Engineer: What surface of the target does this antibody Fv cover?

Analyst: The target is a histidine kinase from Pseudomonadota. The Fv covers a largely hydrophobic helix face, a nearby phenylalanine, and adjoining loops with polar and acidic side chains.

Engineer: Here is the target sequence: MRSAPPQILYIEDNPVNQLVVEELVAQRPHLQLSCSPDGASGLEAARRQHPQLILLDMQLPDMDGYEVMRLLQADALTAGIPCIALSANAMPEDIRRALAAGFAAYWTKPIDFKAFLAGLDERFPADA

And the starting design: VH: QVQLVQSGAEVKKPGASVKVSCKAFGYIPDILIIHWVRQAPGQGLEWVGWILLQLGLINYAQKFQGRVTMTRDTSISTAYMELSRLRSDDTAVYYCARLDLEYNSLEIWGQGTMVTVSS VL: DIQMTQSPSSVSASVGDRVTIACRASESVRSYLNWYQQRPGKAPQLLIYAASNLQSGVPSRFSGSGSGTDFTLTINSLQPEDFATYYCQQGHDTSTTFGGGTKLEIK

In silico complex, binder last:
């Protein structure tokens, strides 16, 4: 492949969750992952790194995920980046609200390893 | 609900190794992280490390680097902790405990395994 | 590693007393601070998680408070079953640490 590896930004405050997702993404060597520990650092990382996907924990210590999404959409440098919500809430109204707010998908926690990797494979297939 | 059952007591000589097992029963989550924590007689709790069974991801306490090895067998939902080059101050009860990933608390504990190191 | 300092190391008290136990972290652990009770000859049991939340089945006479570096466990109106050793634990890092413990003894 001639292009740079797709960059994924994971916004998550729990460092054990960061290590788990880092290990999962490492099983896809064509992908690159970085982590930010809160909404503010995540927004700055998105501006600086221009990731191809943001994985956003909806519960962060400094702001909720909807505020992060609103701020991403308000900034021309980040407005086009697809963002996936990660949440323990699985009620249909939670999912509908997230999709209506512009999230590209809604993935539930705890992370299902097979579903997580399949979701990444669908978006970023490895070259044949 | 997970339950943790550990292997039985061990008596070892200095310089030997010991391998303690911790088997998980019940509902086994996709993310099963087992901590190992030891307690010498009359002393406090001392963290040894953790292993994520499904991925084999390991994190050791700095004090035990080079002497501890954590492994697993996912087919029987079992974590292992091996401590080598044993000395008398390794005499302790060794506990395994499951991490609750939401708050990184240790909600579920095994019954403990007494390891005695004596000449 | 984040060092966790508990005080006092032991306390003598009577049934009905109010007891407080302090835990100090060497750097901020935010609210990732958990408390455990250990009765003699038993494994530790989770008592309070995330600084102030009572684990299921824990009596309301137990409470936790604090954030950042300074945390307190309070037991109001001690009961005979509360005489045990109490530990704090930080879950802030991938490398967890425990306080040295506080032994609560009957006077």
């Amino acid at each position: 492949m001639r292009s740079a590896p797709p960059q994924i930004l994971y916004i998550e405050d729990n460092p054990v969750n960061q290590l788990v997702v880092e290990e999962l993404v490492a099983q896809r060597p064509h992908l690159q992952l970085s982590c930010s520990p809160d909404g503010a650092s995540g927004l700055e990382a998105a501006r600086r790194q221009h990731p191809q996907l943001i994985l956003l924990d909806m519960q962060l210590p400094d702001m909720d995920g909807y505020e992060v999404m609103r701020l991403l959409q308000a900034d021309a440098l980040t407005a086009g980046i697809p963002c996936i919500a990660l949440s323990a809430n699985a009620m249909p109204e939670d999912i509908r609200r997230a999709l209506a707010a512009g999230f590209a998908a809604y993935w539930t926690k705890p992370i299902d390893f097979k579903a997580f990797l399949a979701g990444l494979d669908e978006r970023f297939p490895a070259d044949a | 609900q997970v339950q943790l059952v550990q292997s039985g007591a061990e008596v070892k000589k200095p310089g030997a190794s010991v391998k303690v097992s911790c088997k998980a029963f019940g509902y086994i989550p996709d993310i099963l992280i087992i901590h190992w924590v030891r307690q010498a007689p009359g002393q406090g709790l001392e963290w040894v490390g953790w292993i994520l069974l499904q991925l084999g991801l390991i994190n050791y306490a700095q004090k035990f680097q080079g002497r501890v090895t954590m492994t697993r067998d996912t087919s029987i939902s079992t974590a292992y902790m091996e401590l080598s080059r044993l000395r008398s101050d390794d005499t302790a009860v060794y506990y395994c405990a499951r991490l609750d990933l939401e708050y990184n608390s240790l909600e579920i504990w095994g019954q403990g395994t007494m390891v005695t190191v004596s000449s | 590693d984040i060092q966790m300092t508990q005080s006092p190391s032991s306390v003598s008290a009577s049934v009905g007393d109010r007891v407080t136990i302090a835990c100090r972290a060497s750097e901020s652990v935010r609210s990732y601070l958990n408390w455990y009770q250990q009765r003699p000859g038993k494994a530790p049991q989770l008592l309070i998680y995330a600084a102030s939340n009572l684990q299921s089945g824990v009596p309301s006479r137990f409470s936790g408070s604090g954030s950042g570096t300074d945390f307190t466990l309070t037991i109001n109106s001690l009961q005979p079953e509360d005489f045990a050793t109490y530990y704090c634990q930080q879950g802030h890092d991938t490398s967890t640490t425990f306080g040295g413990g506080t032994k609560l003894e009957i006077k």

Analyst: All structures and binding outcomes here are computed predictions, not measurements. Numbering runs sequentially along each chain, and binder residues are marked VH or VL. Each trial is compared with the template, the best design so far.

Engineer: VH Leu55, in CDR-H2, rests against target Glu23, Leu24 and Phe113. True or false: valine in place of Leu55 strengthens binding.

Analyst: False; predicted binding gets far weaker, so leucine stays. The variant has no reliable placement on the target, leaving its contacts unknown. Valine may be too short to bridge those residues.

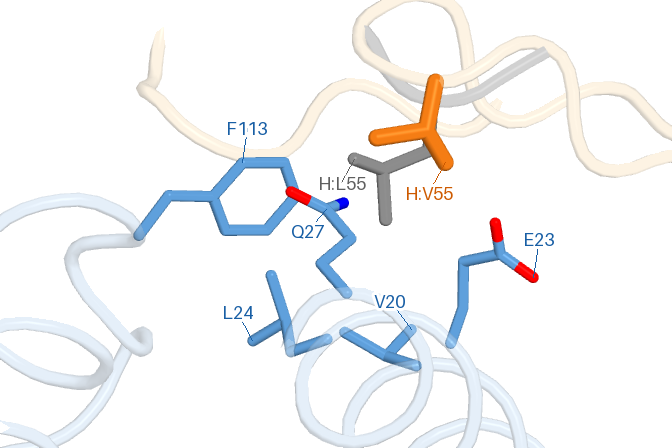
Valine (orange) in place of VH Leu55 (gray), with target residues in blue, including Glu23, Leu24 and Phe113. In every panel, a dashed line is a polar contact in that particular model; the description keeps to bonds found in a majority of the models.

Engineer: VH Leu101, in CDR-H3, touches target Val16 and makes a backbone hydrogen bond to Asn14. With serine in its place, is the binder tighter or looser than the template?

Analyst: Looser, by prediction, so leucine remains. The hydrogen bond survives, but the Val16 contact goes, and VH Leu52 loses target Val20. Small, polar serine probably cannot cover this hydrophobic patch.

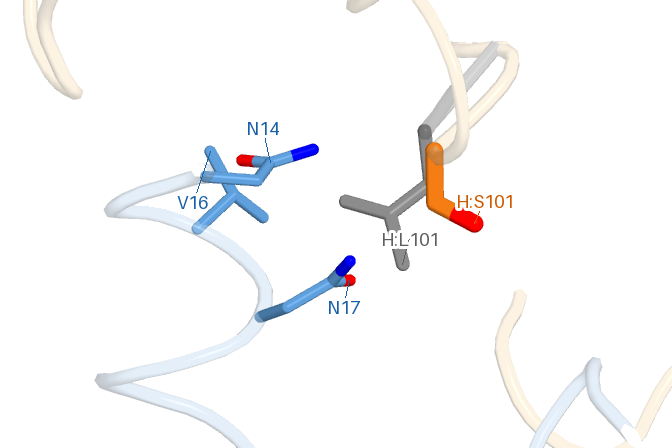
Serine in place of VH Leu101, with target Asn14, Val16 and Asn17.

Engineer: VH Pro29, in CDR-H1, has no lasting target contact. Would serine in its place hurt binding?

Analyst: No, it's predicted to help, and it joins the template. Serine makes no lasting contact either, but VH Asp30 now lies against target Phe113 and hydrogen-bonds to its backbone, while VL Tyr32 gains packing with target Asp13. Removing proline's backbone constraint may let the loop settle better.

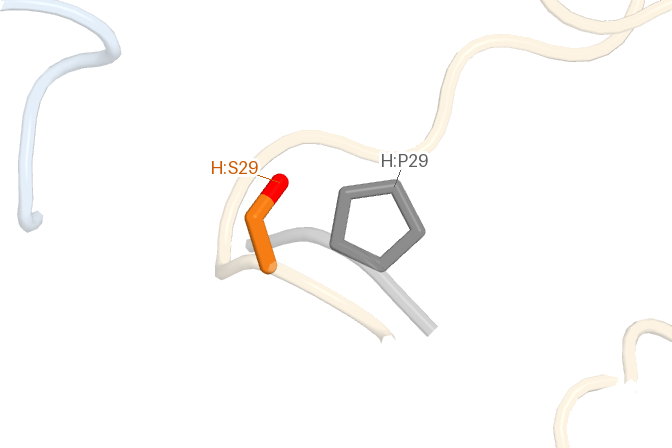
Serine in place of VH Pro29, with no target residue near enough to draw.

Engineer: VH Asn104, in CDR-H3, hydrogen-bonds to target Asn14. What's the effect of serine in its place?

Analyst: Negative, as modelled, so asparagine stays. Serine only grazes Asn14, probably being too short for the bond. VH Leu101 gains target Asn17, but packing is lost between VH Leu52 and target Val20, and between VL Tyr32 and target Asp13 and Asn14.

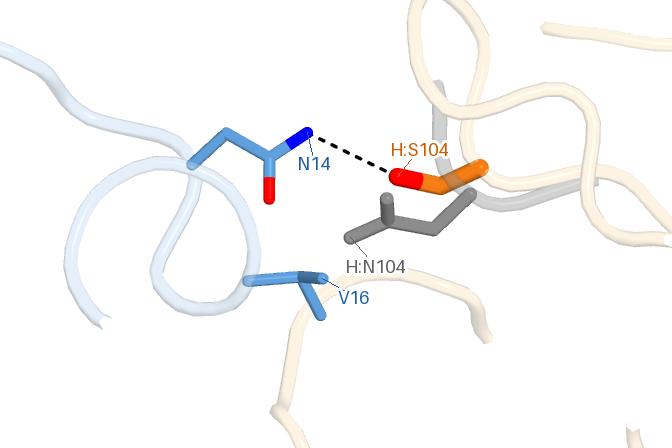
Serine in place of VH Asn104, with target Asn14 and Val16.

Engineer: VH Gln54, in CDR-H2, just brushes target Phe113. True or false: isoleucine in place of Gln54 strengthens binding.

Analyst: False; predicted binding is essentially unchanged, and the template keeps glutamine. Isoleucine does settle against Phe113, and VH Leu101 reaches target Asn17, but the extra contact brings no clear benefit.

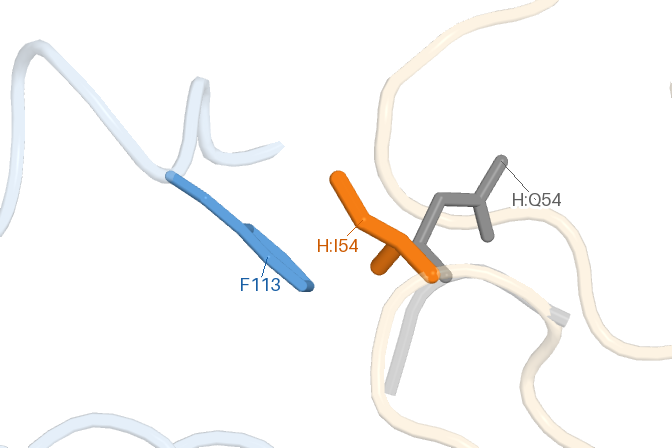
Isoleucine in place of VH Gln54, with target Phe113.

Engineer: VL Thr94, in CDR-L3, sits against target Pro15 and Leu19. Does tryptophan in its place make a tighter or a looser binder?

Analyst: Far looser in the prediction, with no dependable bound arrangement. The bulky indole probably cannot fit so near the helix. Threonine stays.

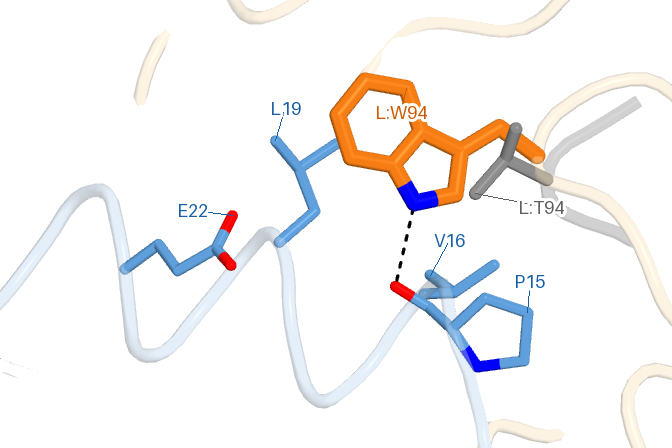
Tryptophan in place of VL Thr94, with target Pro15, Val16, Leu19 and Glu22.

Engineer: VH Tyr103, in CDR-H3, only skims target Gln59. Would leucine in its place hurt?

Analyst: Yes, it's predicted to hurt, so tyrosine remains. Leucine holds no target contact. VH Leu101 gains target Asn17, but VH Leu52 loses target Val20 and VL Tyr32 loses target Asn14. The ring at position 103 may support the surrounding loops.

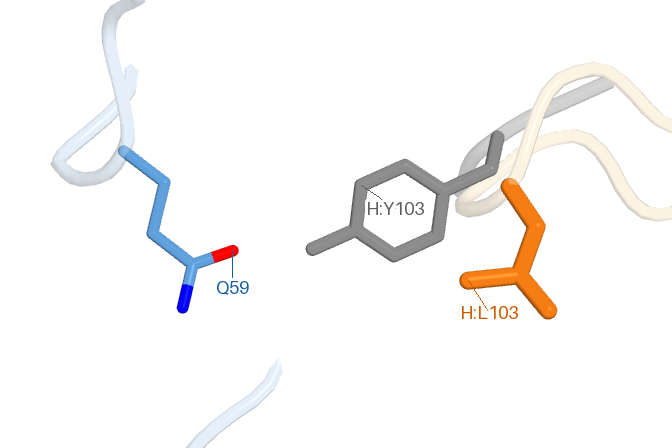
Leucine in place of VH Tyr103, with target Gln59.

Engineer: Back to VL Thr94, against target Pro15 and Leu19. What's the effect of valine in its place?

Analyst: Neutral, as computed, so the template is unchanged. Valine keeps both contacts and adds target Val16. It resembles threonine in shape, which, given the tryptophan result, suggests that size matters more here than the hydroxyl.

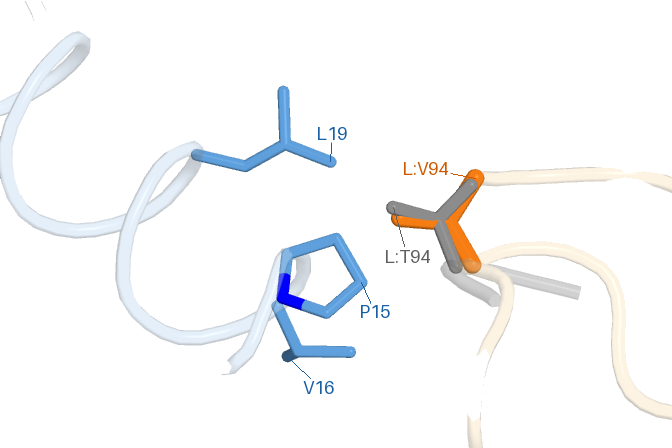
Valine in place of VL Thr94, with target Pro15, Val16 and Leu19.

Engineer: VH Leu99, in CDR-H3, makes marginal contact with target Val16. True or false: valine in place of Leu99 strengthens binding.

Analyst: False; modelled binding gets much weaker, and leucine is kept. Valine has no persistent target contact, but losing so faint a touch doesn't explain so large a drop. Leucine may help hold CDR-H3 in shape.

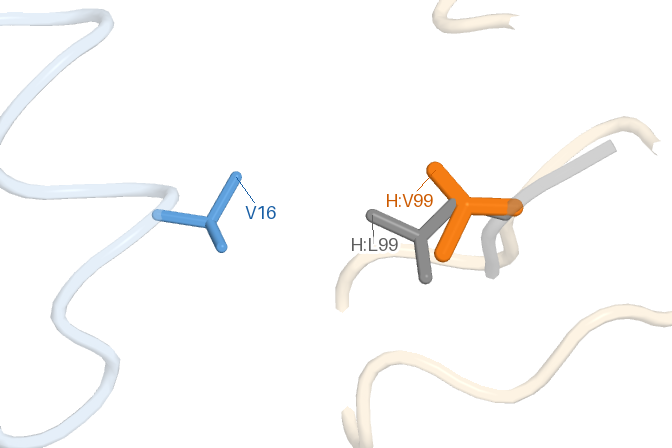
Valine in place of VH Leu99, with target Val16.

Engineer: VH Asp30, in CDR-H1, touches target Phe113 and hydrogen-bonds to its backbone, while lying near the similarly charged target Asp112. Is binding tighter or looser with valine in place of Asp30?

Analyst: Looser, the prediction says, so aspartate stays. Valine leans on Asp112 but loses both interactions with Phe113. Those apparently outweigh any relief from charge repulsion.

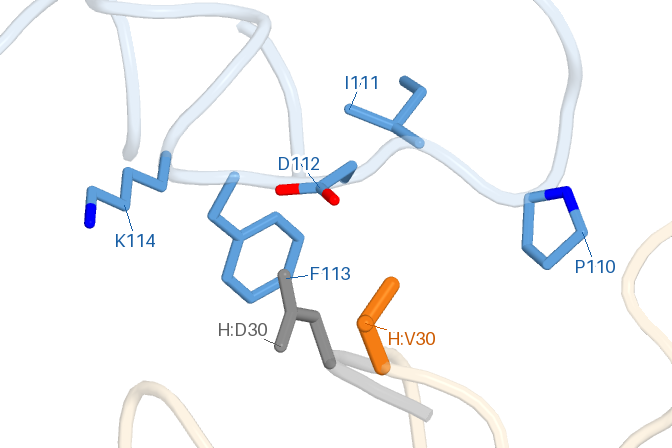
Valine in place of VH Asp30, with target residues including Asp112 and Phe113.

Engineer: Consider VH Leu55 again, touching target Glu23, Leu24 and Phe113. Would methionine in its place hurt?

Analyst: Yes, it's expected to hurt, and leucine remains. Methionine reaches the same residues and VH Leu57 gains target Glu23, but VH Leu52 loses target Val20. With valine also faring worse, the site seems to prefer leucine's particular length and branching.

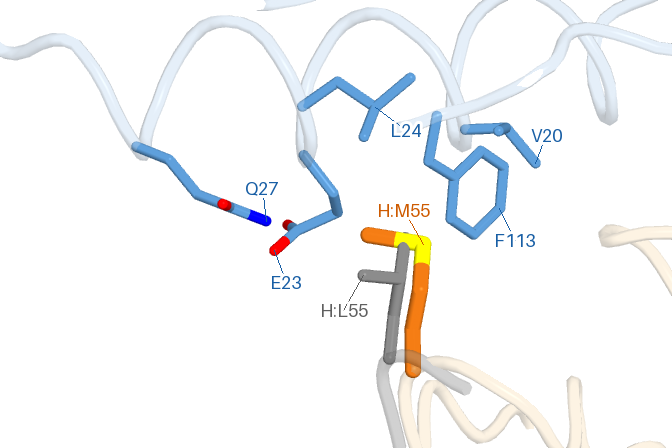
Methionine in place of VH Leu55, with target residues including Val20, Glu23, Leu24 and Phe113.

Engineer: VL Tyr32, in CDR-L1, lies against target Asp13 and Asn14 and hydrogen-bonds to Asp13. What's the effect of tryptophan in its place?

Analyst: Positive, by prediction, and the mutation enters the template. Tryptophan touches both residues without the hydrogen bond, so that bond appears dispensable. The contacts alone don't explain the gain.

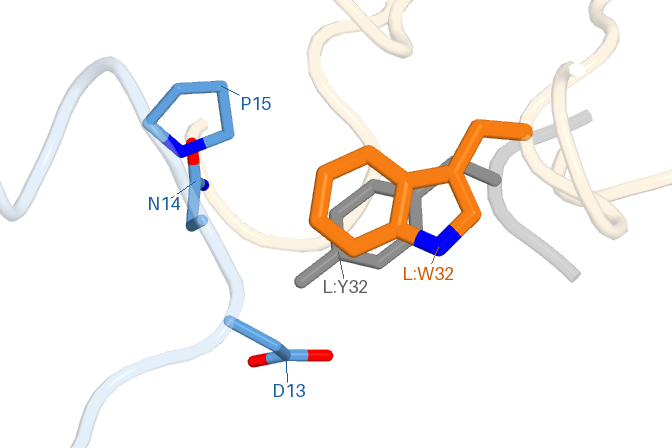
Tryptophan in place of VL Tyr32, with target Asp13, Asn14 and Pro15.

Engineer: VH Ile31, in CDR-H1, contacts target Phe113. True or false: threonine in place of Ile31 strengthens binding.

Analyst: True, predicted binding improves, and threonine is carried forward. It keeps the Phe113 contact, while VH Leu101 gains target Asn17. A smaller, more polar side chain may sit more comfortably beside the target's loop.

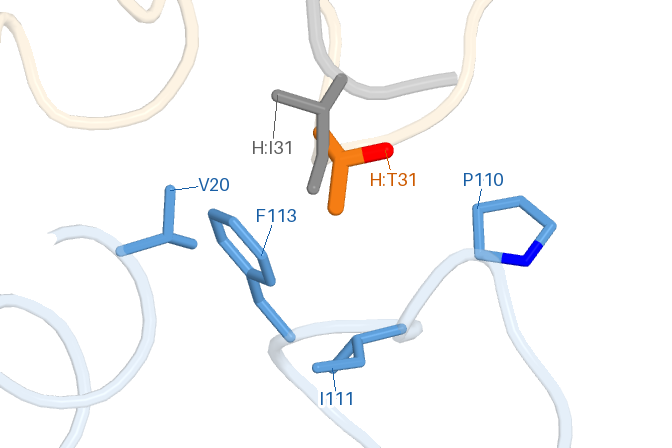
Threonine in place of VH Ile31, with target Val20, Pro110, Ile111 and Phe113.

Engineer: In this template, VL Trp32 rests on target Asn14. Does asparagine in its place make a tighter or a looser binder?

Analyst: Neither; predicted affinity roughly matches the template, which keeps tryptophan. Asparagine has no stable target contact, and VL Arg30 loses its salt bridge to target Asp13 while picking up target Pro61. A large ring at position 32 thus seems unnecessary, which cautions against crediting tryptophan's earlier gain to packing.

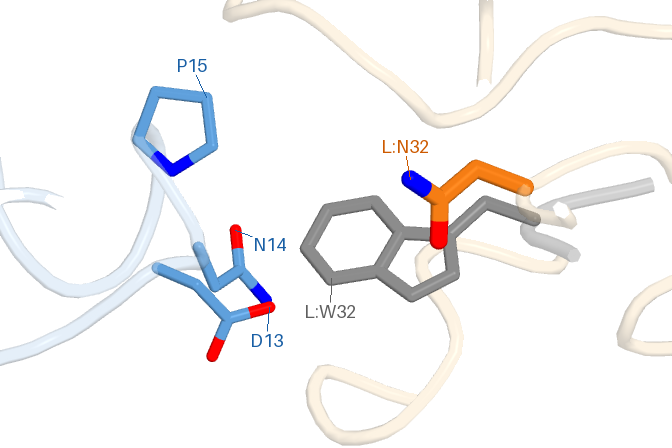
Asparagine in place of VL Trp32, with target Asp13, Asn14 and Pro15.

Engineer: Which design ranks best overall?

Analyst: The one with serine in place of VH Pro29, threonine in place of VH Ile31 and tryptophan in place of VL Tyr32. It is predicted to bind far better than the start, with a confidently modelled interface.

Its sequence is: VH: QVQLVQSGAEVKKPGASVKVSCKAFGYISDTLIIHWVRQAPGQGLEWVGWILLQLGLINYAQKFQGRVTMTRDTSISTAYMELSRLRSDDTAVYYCARLDLEYNSLEIWGQGTMVTVSS VL: DIQMTQSPSSVSASVGDRVTIACRASESVRSWLNWYQQRPGKAPQLLIYAASNLQSGVPSRFSGSGSGTDFTLTINSLQPEDFATYYCQQGHDTSTTFGGGTKLEIK

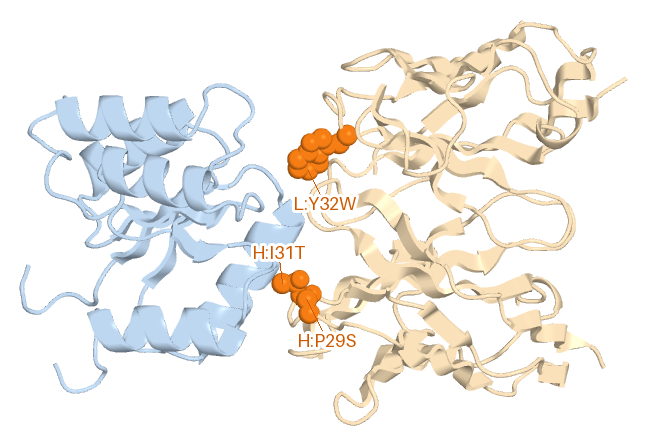
The final complex, with the target pale blue, the binder pale orange and side chains that differ from the start as orange spheres.

Engineer: So what does this target want from a binder?

Analyst: The predictions favor hydrophobic cover for the target helix from Pro15 to Leu24, supplied by VH Trp50, Leu52, Leu55, Leu57 and Leu101, with a compact threonine or valine at VL 94. Around target Phe113, they favor serine at VH 29, a hydrogen-bonding aspartate at VH 30 and threonine at VH 31. Target Asn14 is hydrogen-bonded by VH Asn104 and the backbone of VH Leu101. VL Arg30 pairs with target Asp13, though a variant without that bridge fares similarly. At VL 32, tryptophan outranks tyrosine, and asparagine does about as well as tryptophan.

They disfavor tryptophan's bulk at VL 94, valine or methionine at VH 55, serine at VH 101 or 104, and trading VH Asp30 for valine. They also favor keeping VH Leu99 and Tyr103, which appear to matter despite scarcely meeting the target.